# Fitting an antibody to a TIM barrel protein

A loop proline, flanked by phenylalanine and glycine, is the landmark of this site on a TIM barrel protein from Actinomycetes. The binder is an antibody Fv. All structures and binding outcomes here are computed, and none is measured.

Target: MLLDLYHLAANGQDVPRAVREEGATAGHCQIADFPGRGEPGSGTLPLAAWLADLRAAGYDGWVGLEYKPTVPTAESFGALPDLI

Starting antibody: VH: QVQLVESGGGVVQPGRSLRLSCAASGFTFRNHIMHWVRQAPGKGLEWVAVIDQNGDDTYYTDSVKGRFTISRDNSKNTLYLQMNTLRAEDTAVYYCARTGPRYGGEGYAYFDVWGKGTTVTVSS VL: DIQMTQSPSSLSASVGDRVTITCRASQSYYTGYNWYQQKPGKAPKLLIYATSRLRSGVPSRFSGSGSGTDFTLTISSLQPEDFATYYCQQLGIPNFTFGGGTKVEIK

Structure prediction before any mutation:
Amino acid sequence: MLLDLYHLAANGQDVPRAVREEGATAGHCQIADFPGRGEPGSGTLPLAAWLADLRAAGYDGWVGLEYKPTVPTAESFGALPDLI
Amino acid sequence: QVQLVESGGGVVQPGRSLRLSCAASGFTFRNHIMHWVRQAPGKGLEWVAVIDQNGDDTYYTDSVKGRFTISRDNSKNTLYLQMNTLRAEDTAVYYCARTGPRYGGEGYAYFDVWGKGTTVTVSS
Amino acid sequence: DIQMTQSPSSLSASVGDRVTITCRASQSYYTGYNWYQQKPGKAPKLLIYATSRLRSGVPSRFSGSGSGTDFTLTISSLQPEDFATYYCQQLGIPNFTFGGGTKVEIK
Repeated sequence: MLLDLYHLAANGQDVPRAVREEGATAGHCQIADFPGRGEPGSGTLPLAAWLADLRAAGYDGWVGLEYKPTVPTAESFGALPDLI
Repeated sequence: QVQLVESGGGVVQPGRSLRLSCAASGFTFRNHIMHWVRQAPGKGLEWVAVIDQNGDDTYYTDSVKGRFTISRDNSKNTLYLQMNTLRAEDTAVYYCARTGPRYGGEGYAYFDVWGKGTTVTVSS
Repeated sequence: DIQMTQSPSSLSASVGDRVTITCRASQSYYTGYNWYQQKPGKAPKLLIYATSRLRSGVPSRFSGSGSGTDFTLTISSLQPEDFATYYCQQLGIPNFTFGGGTKVEIK
């Protein structure tokens, strides 16, 4: 099962609940920011908090970065240290 | 002098259209997510619409979906709201607002700069 | 949609009083909560973001706190210029919902 936090958020779904209930059994997780599907920090989503909750739920898999940079790609990594 | 200035408000009859503009200055407009927020007379703030930096992704509150279109022209540093099929309940002061810059991973979506507002009155 | 219940809807207080305004969301996205001040005839202005962080230039008598679905704005010693309406905001996705507002009047 894929937890795509961007699409859950963009469709108005309860992301904290999905993370708590599905995090331990998720096969993959993907993130991008909303709106625009940009890099973490380019939008409005509390990605750091959601990823922390995902780890607390027992998810130990990969987190895929599936975004369109809003600035030159090297500059788009600015929020990543705070997520890890 | 980061500034947002709305224009295009007025008095119109129900069913008609208006286009609001928001002129931005003093910052790199294309780097910011932008919003429209309205306030009906004597009422609270209601978020209306959001647009991403490139203008590709837009989202709307349910009461305006299908009738209003948010857009932007980054070459002119201008945000727009096309309001079609206006109803009496759309009567409000309309503000444009900028999402503030983000640092770190905590929830940052806050509207750090607001325009002065432009008034739309829909009445017969 | 997330609903935001803000209370009280209005209050009267004297200069120097401690004022507390509360906001409750119907559910939490843990997005942080923002507080805005709006004076009559003016656009709103940001006071606090991310629950407890003061915007640069905002007096230290303003503070924010809370967790989960319950959040509080406090004015530790009310001043005449604090006469305004205050709005909380939770950034519910895809909505950017505001509370109903609290009008603060000076006695």

HC and LC mark the antibody's heavy and light chains, each numbered sequentially, and unmarked residues belong to the target. Initially, HC I33, HC V50, HC D52 and HC Y59 surround the proline, P35, while LC I93 rests against A9, F34, L45 and W50. Each trial alters the best design so far, called the reference.

## Trial 1

What comes of two new aromatic rings, HC G104F and LC I93Y?

Result: The pair is predicted to be harmless, but the reference stays. HC F104 reaches P40, G41, G78 and A79, and LC Y93 adds hydrogen bonds to the Q13 and V15 backbone, while HC Q53 loses T70. Extra contacts need not improve a design.

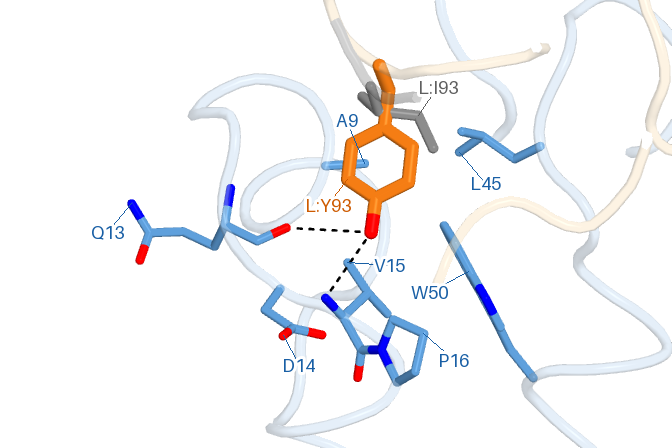
LC I93Y near Q13, V15 and W50, with the old side chain gray, the new one orange and target residues blue. Each close-up shows one of several predicted models, with close polar atoms joined by dashes; only those that persist from model to model count as bonds in the text.

## Trial 2

How do HC D52L and HC Y59W fare?

Result: Predicted affinity is lower. HC D52 originally lies against P35 and G36, and HC Y59 against F34 and P35. Bulkier replacements may crowd this loop, but the variant cannot be placed reliably.

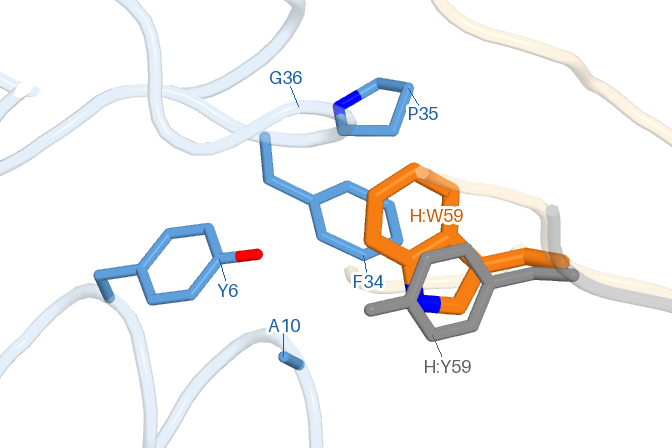
HC Y59W near F34 and P35, with the variant laid onto the reference pose.

## Trial 3

What happens with HC R102G and LC Y29L?

Result: The variant ranks lower. It gives up an arginine grazing G41 and S42 and an aromatic ring against P16. Its pose is uncertain, and either swap could be responsible.

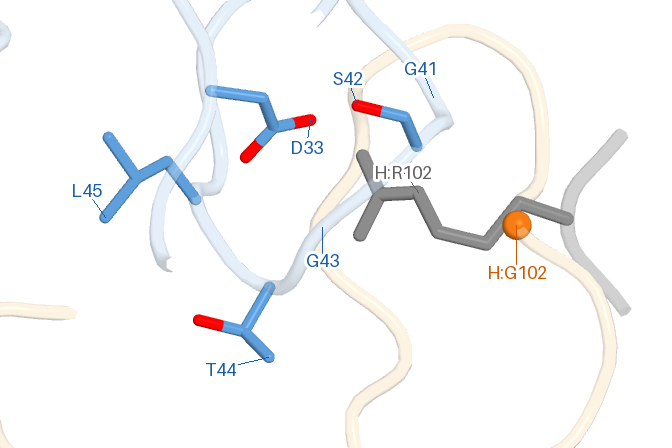
HC R102G beside G41, S42 and G43.

## Trial 4

What does HC P101R do in the third heavy-chain binding loop?

Result: Predicted affinity is higher, and this becomes the reference. The proline has no stable target partner, whereas arginine forms a salt bridge with E39, lies against S42 and hydrogen-bonds to T70. Its reach and positive charge probably outweigh the lost contact between LC P94 and F34.

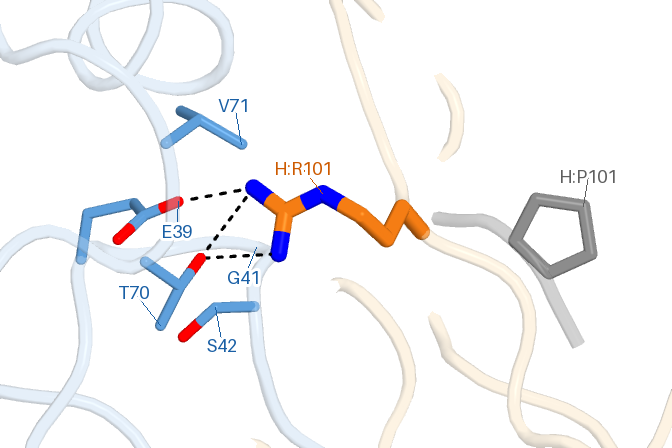
HC P101R with E39, S42 and T70.

## Trial 5

How do HC Q53Y and LC Y30V compare with the reference?

Result: Together they are expected to hurt. HC Q53 hydrogen-bonds to the S42 backbone and touches T70, while LC Y30 only brushes P46. Losing the glutamine's bond is a plausible cause, though no dependable pose confirms it.

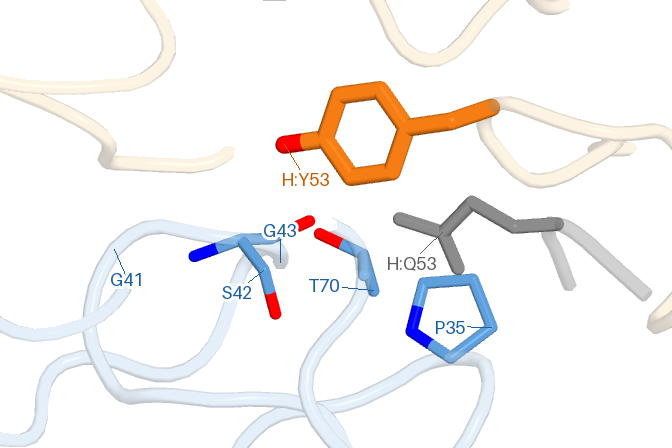
HC Q53Y near S42 and T70.

## Trial 6

What follows from HC E106N with LC G32Y?

Result: The pair is predicted to be advantageous and is carried forward. Neither original residue holds a steady contact. LC Y32 now rests on P46, and HC N106 skims A48 and D82. Aromatic rings pack well against proline, and removing a negative charge near D82 may also contribute.

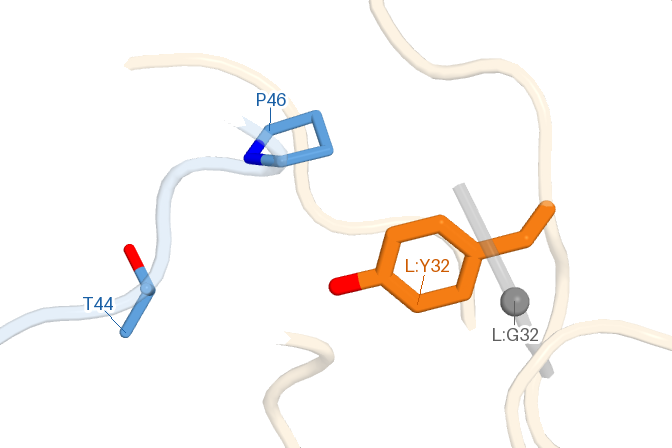
LC G32Y beside T44 and P46.

## Trial 7

Does HC N106T make a difference?

Result: It is predicted to be tolerated, with about the same rank, and is not kept. Threonine, also small and polar, skims the same A48 and D82. LC Y32 gains a hydrogen bond to the T44 backbone without evident benefit.

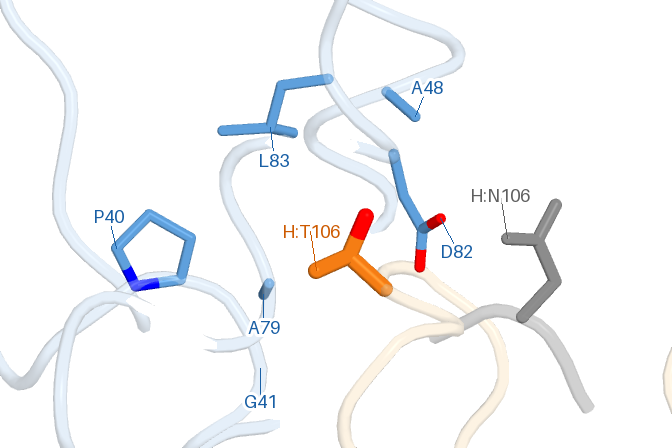
HC N106T near A48 and D82, with the old binder laid onto the new pose.

## Trial 8

What is the effect of HC I33V and HC A109G?

Result: The design ranks lower. HC V33 keeps P35 but loses G43, and HC G109 hardly reaches T44, where alanine sits snugly. Trimming these side chains probably loosens the fit, despite a new backbone hydrogen bond between HC G107 and L45.

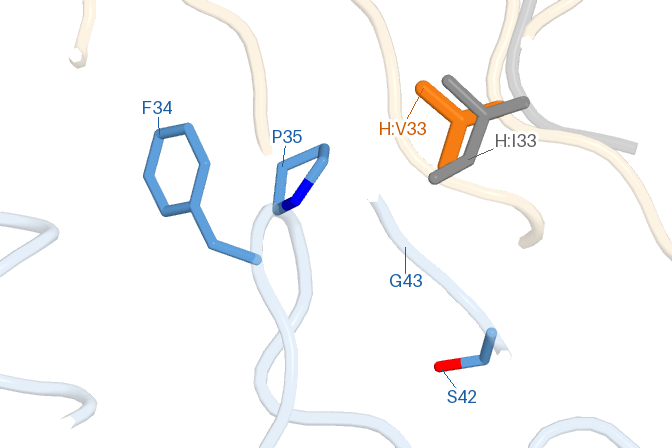
HC I33V beside P35 and G43.

## Trial 9

How does the polar swap LC L91N fare?

Result: It is predicted to be harmful. Leucine only grazes T44, whereas asparagine hydrogen-bonds to its backbone, and HC N106 gains bonds to the A48 and A49 backbone. However, HC V50 and HC D57 lose P35, and HC Q53 loses T70. The new bonds may not repay that lost packing.

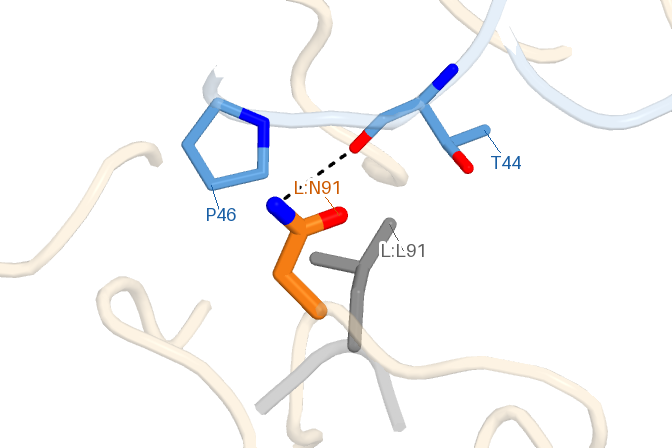
LC L91N near T44 and P46.

## Trial 10

What about an aromatic ring, HC N106Y?

Result: Predicted affinity is lower. Tyrosine turns a glancing contact with A48 into packing, but among other shifts HC R101 loses its T70 hydrogen bond and HC V50 loses P35. Since threonine is tolerated here, the ring's bulk may be disturbing the wider interface.

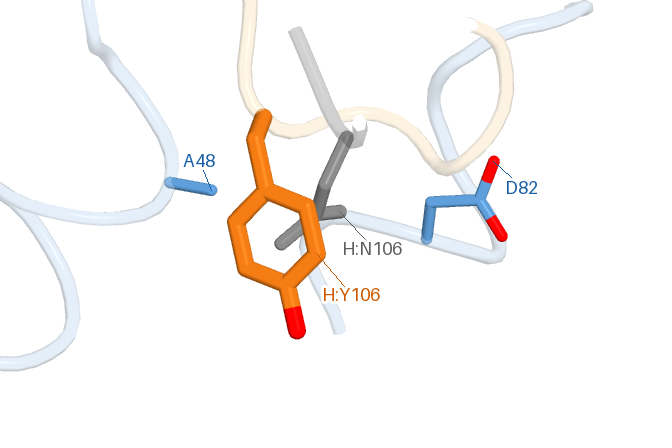
HC N106Y with A48 and D82.

## Trial 11

What do HC T99V and HC Y108P do together?

Result: They are predicted to be very damaging. The original contacts are faint, HC T99 with G43 and T44 and HC Y108 with A49, and do not explain so large a drop. Proline might distort the binding loop, but the variant has no trustworthy pose.

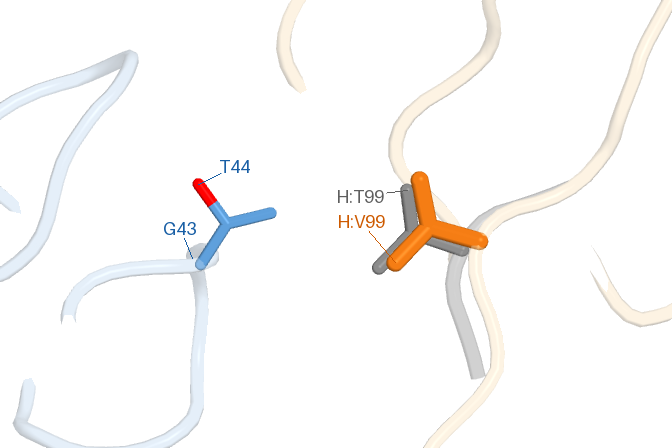
HC T99V beside G43 and T44.

## Trial 12

What changes with HC N31V, in the first heavy-chain loop?

Result: The swap is expected to help and joins the reference. Asparagine scarcely meets V71, while valine packs against it, plausibly a better hydrophobic match. HC Y103 also gains a hydrogen bond to E39 and contact with A79.

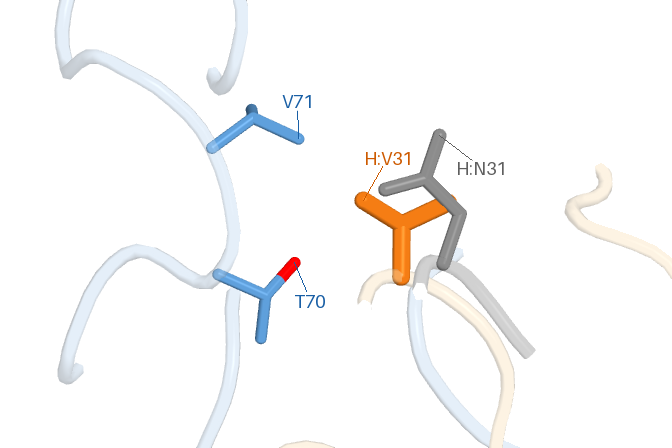
HC N31V near T70 and V71.

## Trial 13

Where do HC G104Y and HC A109L rank?

Result: They rank far lower, with no reliable pose. In the reference, HC G104 brushes D82 and HC A109 sits against T44. An aromatic at HC 104 is tolerated in trial 1, so leucine crowding T44 is the likelier cause, although neither swap is tested alone.

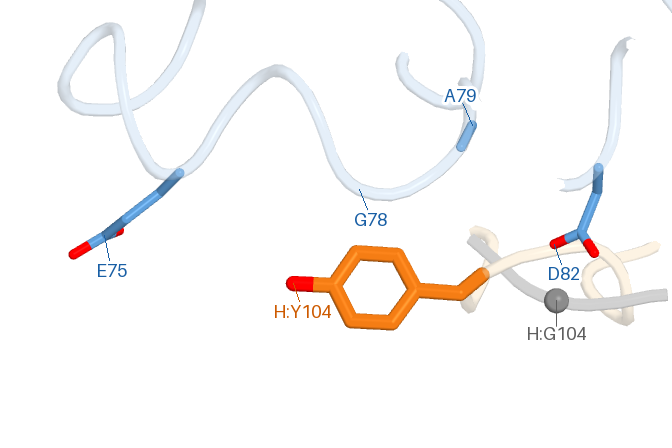
HC G104Y near G78, A79 and D82.

## Trial 14

What comes of HC D52S with LC Y30A?

Result: The pair is predicted to be helpful and enters the reference. HC S52 keeps P35 but drops G36, and LC 30 has no steady partner before or after. HC Y108 and LC T31 gain P46 and LC Y29 gains P16, while HC D57 loses P35 and LC I93 loses A10 and F34. The smaller side chains may let neighbouring loops settle differently.

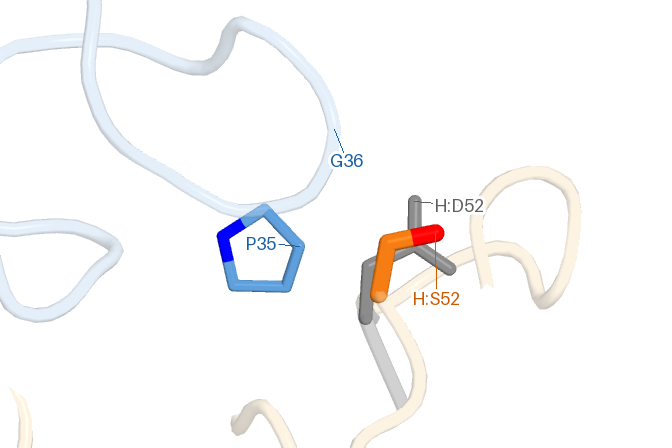
HC D52S beside P35 and G36.

## Trial 15

How do HC T99V and HC Y108P behave on this updated reference?

Result: Predicted affinity is again far lower. HC 99 goes from grazing G43 to packing against T44, but HC 108 loses P46. LC T31 also loses P46 and its W50 hydrogen bond, and LC Y32 its bond to T44. This suggests that the proline unsettles the cluster around P46, though the valine may share the blame.

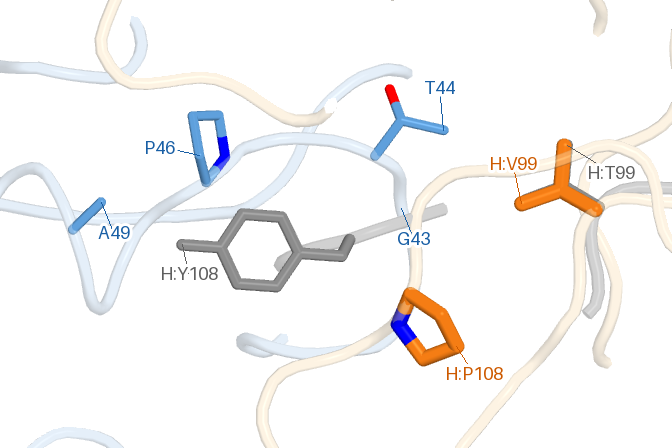
HC T99V and HC Y108P with G43, T44, P46 and A49.

## Trial 16

What does HC R102G do alone?

Result: It is expected to hurt greatly. The backbone hydrogen bond to G41 survives and LC I93 gains F34 and L45, but HC Y108 and LC T31 lose P46, and LC Y29 loses P16. The local contacts do not explain this. Flexible glycine may leave the loop less able to hold its shape.

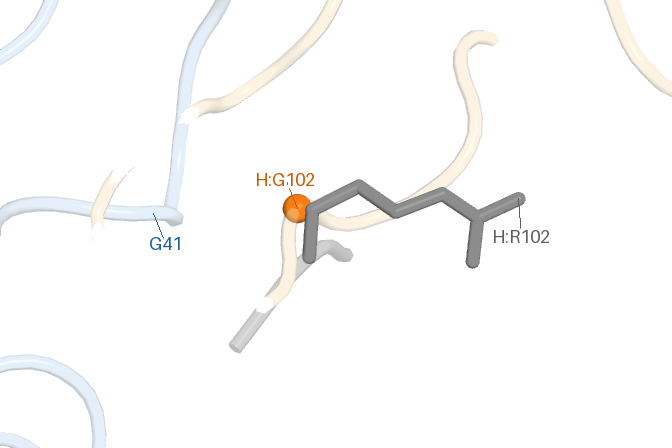
HC R102G beside G41.

## What the target wants

The best design comes from trial 14 and ranks far higher than the start. It carries HC N31V, HC D52S, HC P101R, HC E106N, LC Y30A and LC G32Y, and its interface is predicted with moderate confidence.

Final antibody: VH: QVQLVESGGGVVQPGRSLRLSCAASGFTFRVHIMHWVRQAPGKGLEWVAVISQNGDDTYYTDSVKGRFTISRDNSKNTLYLQMNTLRAEDTAVYYCARTGRRYGGNGYAYFDVWGKGTTVTVSS VL: DIQMTQSPSSLSASVGDRVTITCRASQSYATYYNWYQQKPGKAPKLLIYATSRLRSGVPSRFSGSGSGTDFTLTISSLQPEDFATYYCQQLGIPNFTFGGGTKVEIK

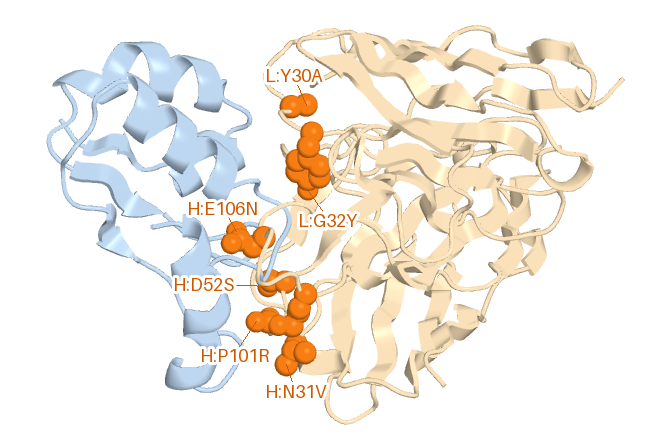
The final complex, with the target pale blue, the binder pale orange and side chains that differ from the start as orange spheres.

The predictions favor a long, positive side chain at HC 101 for E39 and a compact hydrophobic one at HC 31 for V71, each supported by a single swap. They also favor keeping arginine over glycine at HC 102, and a small polar residue over tyrosine at HC 106.

Paired swaps and modelled contacts suggest the rest. P35 suits a close-fitting cradle of HC I33, HC V50, HC S52 and HC Y59, while P46 suits the aromatic rings of LC Y32 and HC Y108. HC Q53 offers a polar partner to the S42 backbone, and the small HC A109 fits against T44.

The predictions argue against proline at HC 108 combined with valine at HC 99, against the pairs that shrink or enlarge HC A109, and against gaining hydrogen bonds at the expense of packing around P35, as LC L91N does.